# Design review: an antibody Fv against bacterial S-adenosylmethionine decarboxylase

The site on bacterial S-adenosylmethionine decarboxylase proenzyme posed a problem of mixed chemistry. Its largely helical surface placed glutamates close to arginines and a lysine, beside a nonpolar patch of phenylalanine and alanine. A binder covering such a surface displaces water from charges of both signs and must compensate for that loss.

Target sequence: MASPIFIPKRTALGQHVLLELSQCPPGLLSDTGRLEEAMQEAAERMGATIVSSHFHKFSPYGASGVVIIQESHLTLHTWPEHGYAAVDIFTCGDIDLGTGANFLAKALQAGQWEWAAHDRGPS

Starting antibody Fv: VH: QVQLVQSGAEVKKPGASVKVSCKAFGYTFTLYTIHWVRQAPGQGLEWVGWIDSFDESTRYAQKFQGRVTMTRDTSISTAYMELSRLRSDDTAVYYCARFPYYLSPKRRMYWGQGTMVTVSS VL: DIQMTQSPSSVSASVGDRVTIACQASQSFNFLLNWYQQRPGKAPQLLIYKASNLESGVPSRFSGSGSGTDFTLTINSLQPEDFATYYCQQRSVRSLTFGGGTKLEIK

A model of the two together, with the target as the first chain:
């Protein structure tokens, strides 16, 4: 049973969540359309304001993408051959990072996940 | 093409229940929330609630709390709304809809065609 | 739930008239304001989103304005196809509410 992700309260100008998603289906990690949908929906669920997004599929494997939000950004890079996705969520706004991280872990069908949160900027 | 297709019209007696279905096409069903809205004849639009297809969480408008249940079946990309203890003033067209919070050329809203539910003796 | 008060409930106007419809929210934060047009027998269609942005394909005679709790839909130079019912809608992260509607009728 997967545990919910709880992100600590921010104490600086911004907060950066690094999300490690493992045991993801390789086909999903190559599908830039579905990755873009998931990342955009994560941004909406966090209460972020989407500005734009761009996703690129690499040959022979993998994808990379970004969703720009008014509150900063989300990014993703996938290694389908390892069943692995590296996600980051950076915000200077007051948005629900835990909701976004939990959504992405489930939406990318990760079998395991780990996360870290880092305050960014002078305190 | 994104499309929401609802079940057909229903006629019910007071005290009965009705379950309306909403089948989704053309998008990843499990990523989005489905809203339900009704409109009684000659009346305005009334939000009933939403179900999140992702985790089956729900929120109901206060007026319907205790009488409405929303569920979904991800294997057939279908959302359901069940309204119990029907009264004549529940006679309405019931719509399902995908309402993204932020709209853009790539994030649009879509409505089902509506389902007429008639409650009469 | 946020309450939406829409006025007037109906208005009679002639082709070419300018019409203004008002919508007032019970609180001033954490929602987006949308406007819908509904013709008889049809599902509502989005007209304006985020208070002032026209949906694709909506004629420029429609405009939206306002902020906080007070919002306005304006139709300049009414056309025959504009005789319909108009709804405002608040959209928050957790809910949405429609105004009571304004029926625009031909005089």
């Amino acid at each position: 049973m997967a545990s919910p992700i709880f992100i600590p309260k921010r104490t600086a100008l911004g907060q950066h969540v690094l999300l490690e998603l493992s045991q993801c289906p390789p086909g999903l990690l190559s599908d830039t359309g579905r990755l873009e949908e998931a990342m955009q929906e994560a941004a909406e669920r966090m209460g972020a304001t989407i500005v734009s997004s761009h996703f690129h599929k690499f040959s022979p494997y993998g994808a990379s993408g970004v969703v720009i939000i008014q509150e900063s950004h989300l990014t993703l890079h996938t290694w389908p051959e390892h069943g692995y996705a590296a996600v980051d969520i950076f915000t200077c706004g007051d948005i629900d990072l835990g909701t976004g991280a939990n959504f992405l872990a489930k939406a990318l069908q990760a079998g395991q996940w780990e996360w870290a949160a880092h305050d960014r900027g002078p305190s | 093409q994104v499309q929401l297709v609802q079940s057909g019209a229903e006629v019910k007696k007071p005290g009965a229940s009705v379950k309306v279905s909403c089948k989704a096409f053309g998008y990843t069903f499990t990523l989005y929330t489905i809203h339900w809205v009704r409109q009684a004849p000659g009346q305005g639009l009334e939000w009933v609630g939403w179900i999140d297809s992702f985790d089956e969480s729900t929120r109901y408008a206060q007026k319907f709390q205790g009488r409405v249940t929303m569920t979904r079946d991800t294997s057939i990309s279908t959302a359901y709304m069940e309204l119990s203890r029907l009264r004549s003033d529940d006679t309405a067209v019931y719509y399902c809809a995908r309402f993204p919070y932020y709209l853009s050329p790539k994030r649009r809203m879509y409505w089902g065609q509506g389902t007429m539910v008639t409650v009469s003796s | 739930d946020i309450q939406m008060t829409q006025s007037p409930s109906s208005v009679s106007a002639s082709v070419g008239d300018r019409v203004t419809i008002a919508c007032q929210a019970s609180q001033s934060f954490n929602f987006l304001l949308n406007w819908y047009q509904q013709r008889p027998g049809k599902a509502p269609q989005l007209l304006i989103y985020k208070a002032s942005n026209l949906e694709s394909g909506v004629p420029s005679r429609f405009s939206g304005s306002g902020s906080g709790t007070d919002f306005t839909l304006t139709i300049n130079s009414l056309q025959p196809e504009d005789f319909a019912t108009y709804y405002c809608q608040q959209r928050s992260v957790r809910s949405l509410t429609f105004g009571g509607g304004t029926k625009l009728e031909i005089k």

Residues were numbered sequentially along each chain, and antibody residues were labelled heavy or light. All structures and binding outcomes were computational estimates, with outcomes drawn from predicted interface scores, and none was measured.

In the starting model, CDR-H1 lay against target E37, A38, E41 and F103. In CDR-H2, heavy D52 paired with target R45, and heavy F54 rested on target F103, K106 and A107. CDR-H3 reached target E36, E41, E44, A48 and T49. Each variant was made from, and compared with, the best design so far, called the reference.

## 1. Heavy L31D/Y32F/T33S

These mutations fell together in CDR-H1. Heavy L31 had nestled against target E37, A38 and F103, with a backbone hydrogen bond to target R45. Heavy Y32 had leaned on target E41, and heavy T33 had only grazed target R45.

The modelled interface deteriorated, and the starting design remained the reference. The variant could not be placed reliably on the target. Putting an aspartate between a glutamate and nonpolar side chains was a plausible cause, although the mutations were not tested separately.

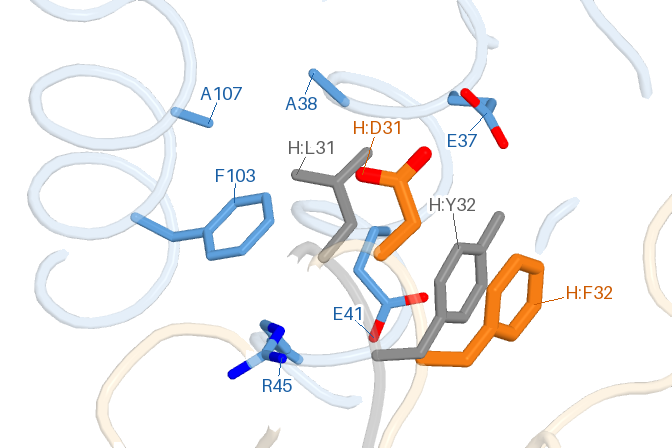
Heavy L31D/Y32F laid onto the earlier pose near target E37, A38, E41 and F103, with old side chains in gray, new ones in orange and target residues in blue. Only one of the repeated predictions is pictured each time, with dashes for its possible hydrogen bonds; the description keeps to bonds found in a majority of the models.

## 2. Heavy Y32H

Histidine replaced the CDR-H1 tyrosine that had rested against target E41.

The mutation was predicted to be strongly beneficial and entered the reference. Heavy H32 hydrogen-bonded to target E37 and E41 and lay against E37. Elsewhere, heavy L31 gained contact with target A107, while heavy Y102 lost contact with target A48. The compact imidazole probably suited this spot because its ring nitrogens could engage the neighbouring carboxylates, where tyrosine had supplied only surface contact.

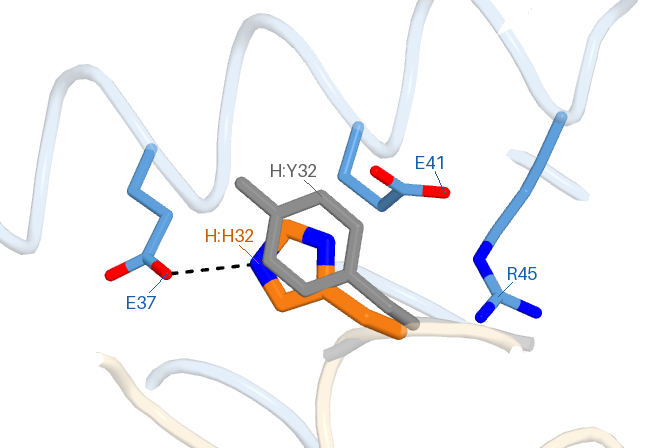
Heavy Y32H beside target E37, E41 and R45.

## 3. Heavy T28S

This mutation removed a methyl group from heavy T28 in CDR-H1, which had hydrogen-bonded to target E37 through both backbone and side chain.

It was predicted to be neutral, and the reference kept threonine. Serine preserved those bonds and touched target R34, and heavy F54 made a contact with target A107 that came and went among the models. The shared hydroxyl and backbone apparently mattered more than the methyl.

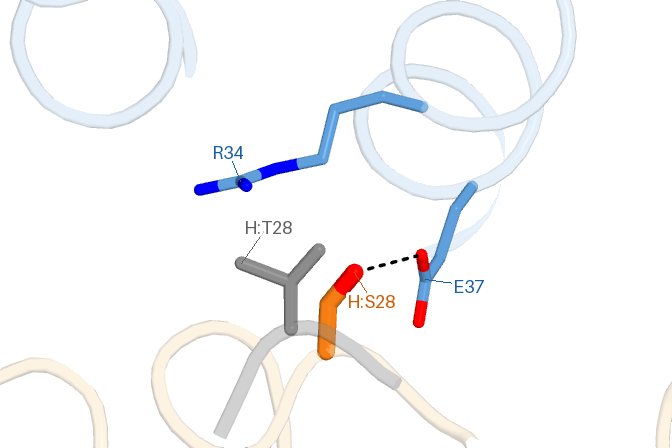
Heavy T28S with target R34 and E37.

## 4. Heavy R107Y

Tyrosine replaced heavy R107 in CDR-H3, which had lain along target Q40 and formed salt bridges with target E41 and E44.

The variant was far inferior by the score and was dropped. No dependable binding geometry emerged. The likely cost was the loss of a positive group spanning adjacent turns of an acidic helix, a role that a neutral ring could not readily fill.

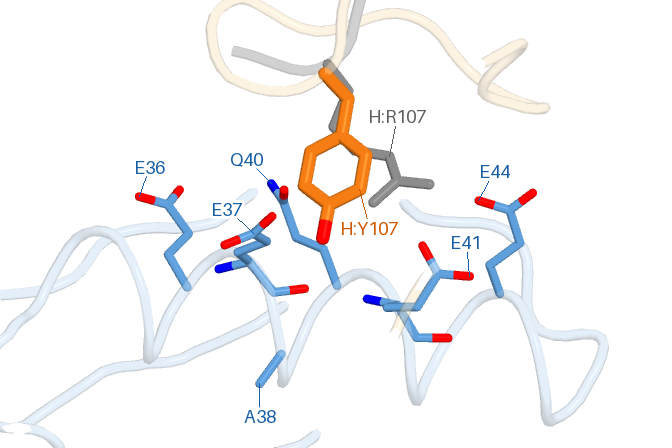
Heavy R107Y superimposed on the earlier pose, near target Q40, E41 and E44.

## 5. Heavy R107S

The same arginine, partner of target Q40, E41 and E44, was changed to a small polar serine.

The modelled interface deteriorated sharply, leaving the reference unchanged. Placement on the target was again uncertain. Since small and large neutral residues both fared badly, the missing charge and reach offered a better explanation than crowding by tyrosine.

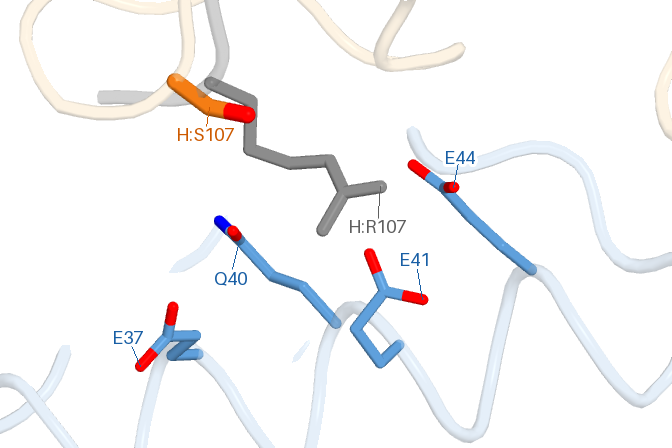
Heavy R107S with target E37, Q40, E41 and E44.

## 6. Heavy Y101P

Proline took the place of heavy Y101 in CDR-H3, which had contacted target E44 and hydrogen-bonded to it through the backbone.

This was predicted to be highly deleterious and was not retained. The complex was too uncertain for contacts to be assigned. Proline lacks an amide hydrogen and restricts the main chain, so it may have removed the bond to target E44 or distorted the loop.

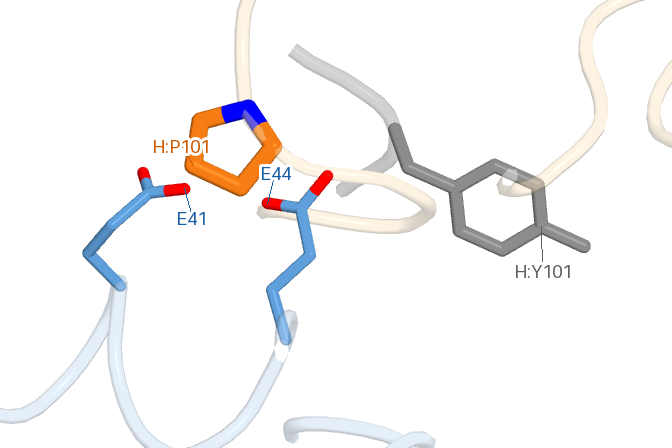
Heavy Y101P laid onto the earlier pose beside target E41 and E44.

## 7. Heavy E56G/K106E

Heavy E56 in CDR-H2 had made no consistent contact with the target, whereas heavy K106 in CDR-H3 had formed a salt bridge with target E36.

By the score, the pair was far inferior, and the reference stood. The prediction gave no trustworthy arrangement of the complex. Reversing the charge next to target E36 probably introduced repulsion, but the glycine could also have loosened CDR-H2.

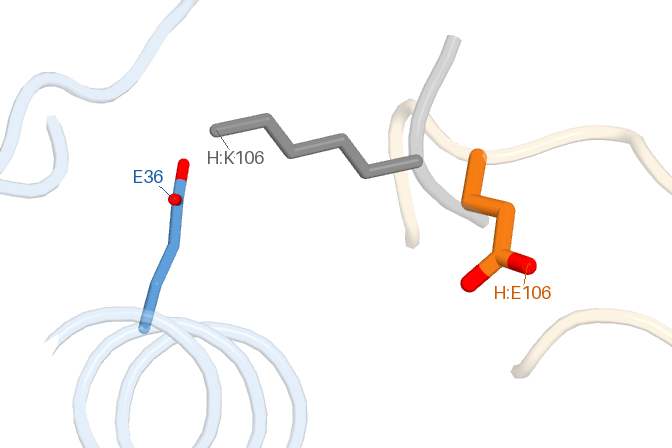
Heavy K106E overlaid on the earlier pose next to target E36.

## 8. Heavy P100H

Histidine was substituted for heavy P100, a CDR-H3 residue that had only brushed target E44.

The modelled interface deteriorated greatly, so proline stayed. Yet heavy H100 hydrogen-bonded to target E44, and heavy F54 gained contact with target A107. These contacts did not explain the result. One possibility was that proline held the loop in a shape that favored its neighbours' interactions.

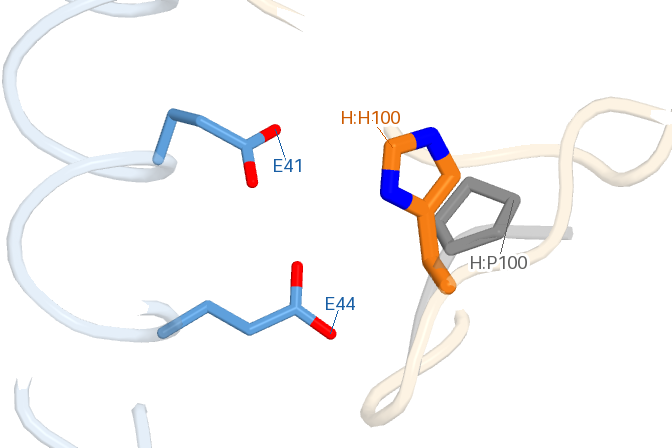
Heavy P100H near target E41 and E44.

## 9. Heavy T28S/T30D and light R91G

In CDR-H1, heavy T28 had hydrogen-bonded to target E37, and heavy T30 had lacked a regular partner. Light R91 in CDR-L3 had made marginal contact with target E44.

The modelled interface improved greatly, and all three mutations passed into the reference. Heavy S28 kept the bonds to target E37, heavy D30 formed a salt bridge with target R34, and light G91 had no persistent contact. Heavy L31 also reached target R34, heavy F54 met target A107, and the backbone of heavy Y102 bonded to target E44. The bridge from heavy K106 to target E36 was lost.

As heavy T28S alone had been neutral, the new charge pair was an attractive explanation. Removing the light-chain arginine might also have let CDR-H3 settle differently, and the two effects could not be separated.

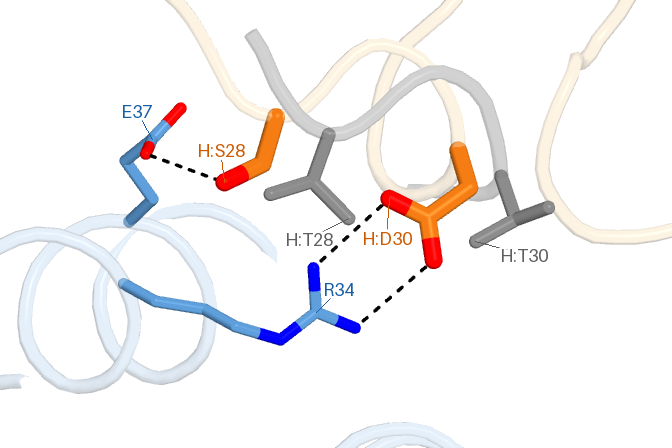
Heavy T28S/T30D alongside target R34 and E37.

## 10. Heavy Y102H/R107P

Within CDR-H3, heavy Y102 had rested against target Q40 and I50 and made a backbone bond to target E44. Heavy R107 had contacted target Q40 and bridged target E41 and E44.

The combination was predicted to be severely deleterious and was discarded. Heavy H102 lay against target T49 instead, heavy P107 had no stable partner, and heavy Y101 lost its backbone bond to target E44. Given the earlier arginine replacements, losing the salt bridges may have been enough, though the histidine could have contributed.

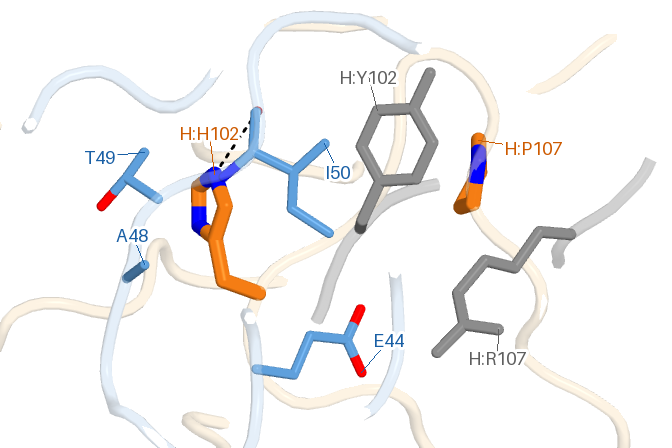
Heavy Y102H/R107P near target E44, T49 and I50, with the old binder laid onto the new pose.

## 11. Heavy Y101R and light S95P

Heavy Y101 had both leaned on target E44 and bonded to it through the backbone. Light S95 in CDR-L3 had shown no sustained target contact.

This variant was superior by the score and became the reference. Heavy R101 kept the backbone bond without the tyrosine's close contact, and light P95 remained unengaged. No new contact accounted for the gain. Longer-range attraction between arginine and the acidic helix was possible, as was a stiffening of CDR-L3 by proline.

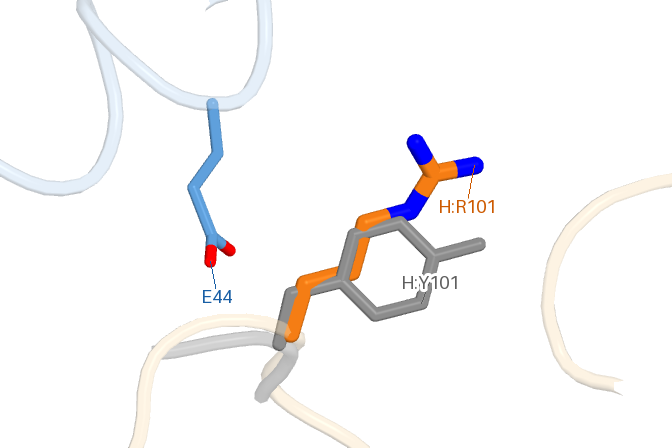
Heavy Y101R next to target E44.

## 12. Heavy F54I

Isoleucine replaced heavy F54 in CDR-H2, whose ring had covered target F103, K106 and A107.

The modelled interface was about as good as before, and phenylalanine was retained. Heavy I54 touched target F103 and K106 but not A107. Heavy D55 gained a salt bridge with target K106, while heavy Y102 lost contact with target Q40. The patch seemed to accept an aliphatic side chain, with gains and losses perhaps cancelling.

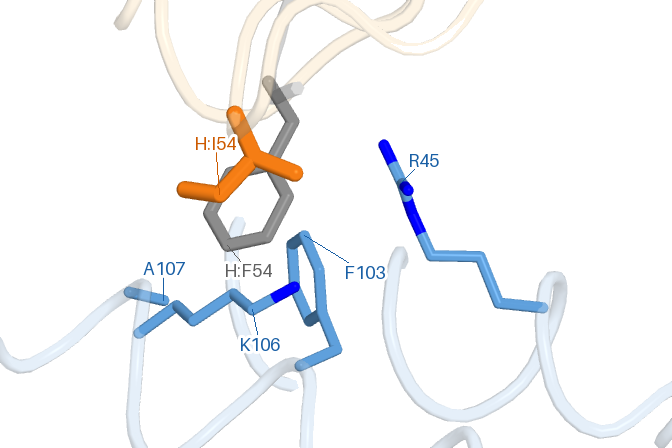
Heavy F54I among target R45, F103, K106 and A107.

## 13. Heavy Y27V/Y102R

Heavy Y27 in CDR-H1 had just skimmed target E37. Heavy Y102 had lain against target Q40 and I50, its backbone bonded to target E44.

A large deterioration of the modelled interface followed, and neither mutation was kept. Heavy V27 remained peripheral, while heavy R102 moved to target G47 and bonded to its backbone. Heavy R107 gained close contact with target E44 and I50, and heavy H32 no longer lay against target E41. Loss of the ring at heavy position 102 was a likely cause, although heavy Y27 may have supported the shape of CDR-H1.

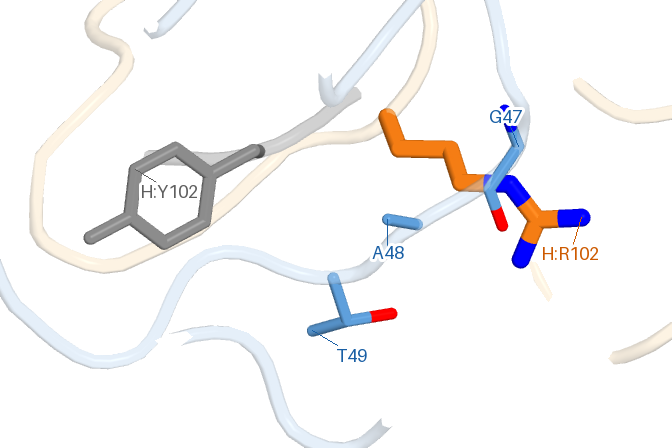
Heavy Y102R near target G47, A48 and T49, with the old binder superimposed on the new pose.

## 14. Heavy R101N/Y102F

Both CDR-H3 residues had bonded to target E44 through their backbones, and heavy Y102 had also contacted target Q40 and I50.

The variant proved far inferior by the score, so the reference held. The backbone bonds survived, heavy N101 lay against target E44, and heavy F102 contacted target I50 and V51 but no longer Q40. These modest shifts did not readily explain so large a decline. The arginine's charge, the tyrosine's hydroxyl or both may have mattered.

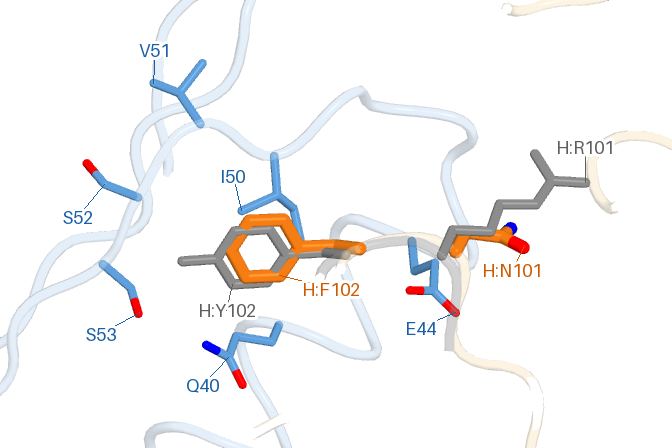
Heavy R101N/Y102F with target Q40, E44, I50 and V51.

## 15. Heavy S28W/H32W

Tryptophan was placed at two CDR-H1 positions. Heavy S28 had hydrogen-bonded to target E37, while heavy H32 had bonded to target E37 and E41 and rested on the latter.

The pair was predicted to be deleterious and was not adopted. Heavy W28 lay against target R34 but lost the bonds to target E37. Heavy W32 touched both glutamates, yet bonded only to target E37. The added bulk apparently failed to compensate for the lost hydrogen bonds.

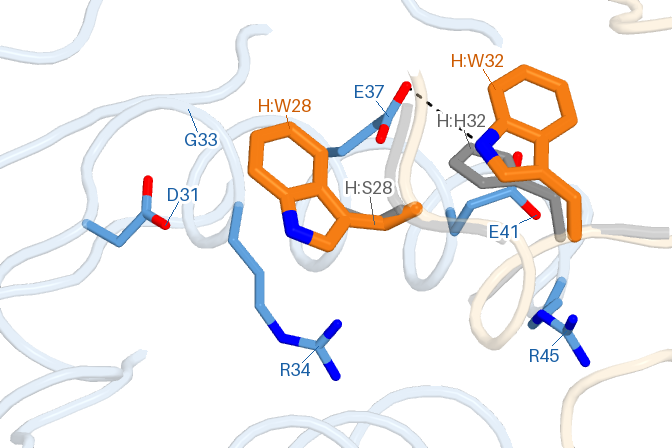
Heavy S28W/H32W beside target R34, E37, E41 and R45.

## The final design

Variant 11 was the best overall, carrying heavy T28S/T30D/Y32H/Y101R and light R91G/S95P. It was far superior to the start by the score. Its interface was confidently predicted and again included the salt bridge from heavy K106 to target E36.

Final sequence: VH: QVQLVQSGAEVKKPGASVKVSCKAFGYSFDLHTIHWVRQAPGQGLEWVGWIDSFDESTRYAQKFQGRVTMTRDTSISTAYMELSRLRSDDTAVYYCARFPRYLSPKRRMYWGQGTMVTVSS VL: DIQMTQSPSSVSASVGDRVTIACQASQSFNFLLNWYQQRPGKAPQLLIYKASNLESGVPSRFSGSGSGTDFTLTINSLQPEDFATYYCQQGSVRPLTFGGGTKLEIK

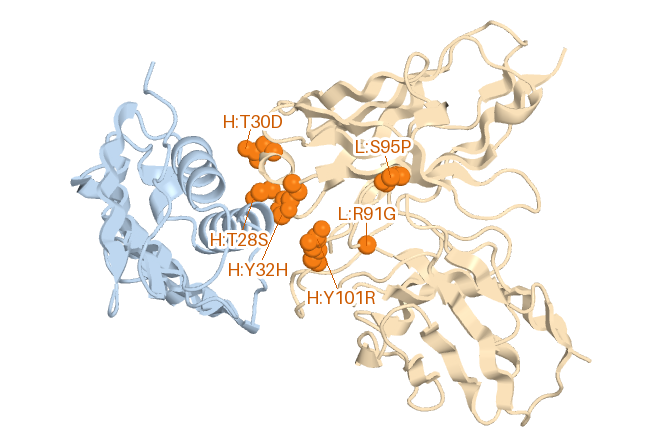
The whole final complex, with the target in pale blue, the binder in pale orange and side chains that differ from the start as orange spheres.

## What the target wanted from a binder

The predictions favored a heavy-chain interface that supplied partners for the target's glutamates. Histidine at heavy 32, facing target E37 and E41, and arginine at heavy 107, spanning target E41 and E44, had the clearest support from single mutations. Serine or threonine suited heavy 28, and lysine at heavy 106 could pair with target E36. The preferred CDR-H3 kept proline at heavy 100, with arginine at 101 and tyrosine at 102 offering their backbones to target E44, although the evidence for those last two side chains came from combined mutations.

Aspartates at heavy 30 and 52 met target R34 and R45, respectively, though neither was tested alone. The patch around target F103 was matched by leucine at heavy 31 and by phenylalanine or isoleucine at heavy 54.

The predictions disfavored replacing heavy R107, or putting histidine at heavy 100 or proline at heavy 101. With less certain attribution, they also disfavored acidic residues at heavy 31 and 106, tryptophans at heavy 28 and 32, and replacement of heavy Y102.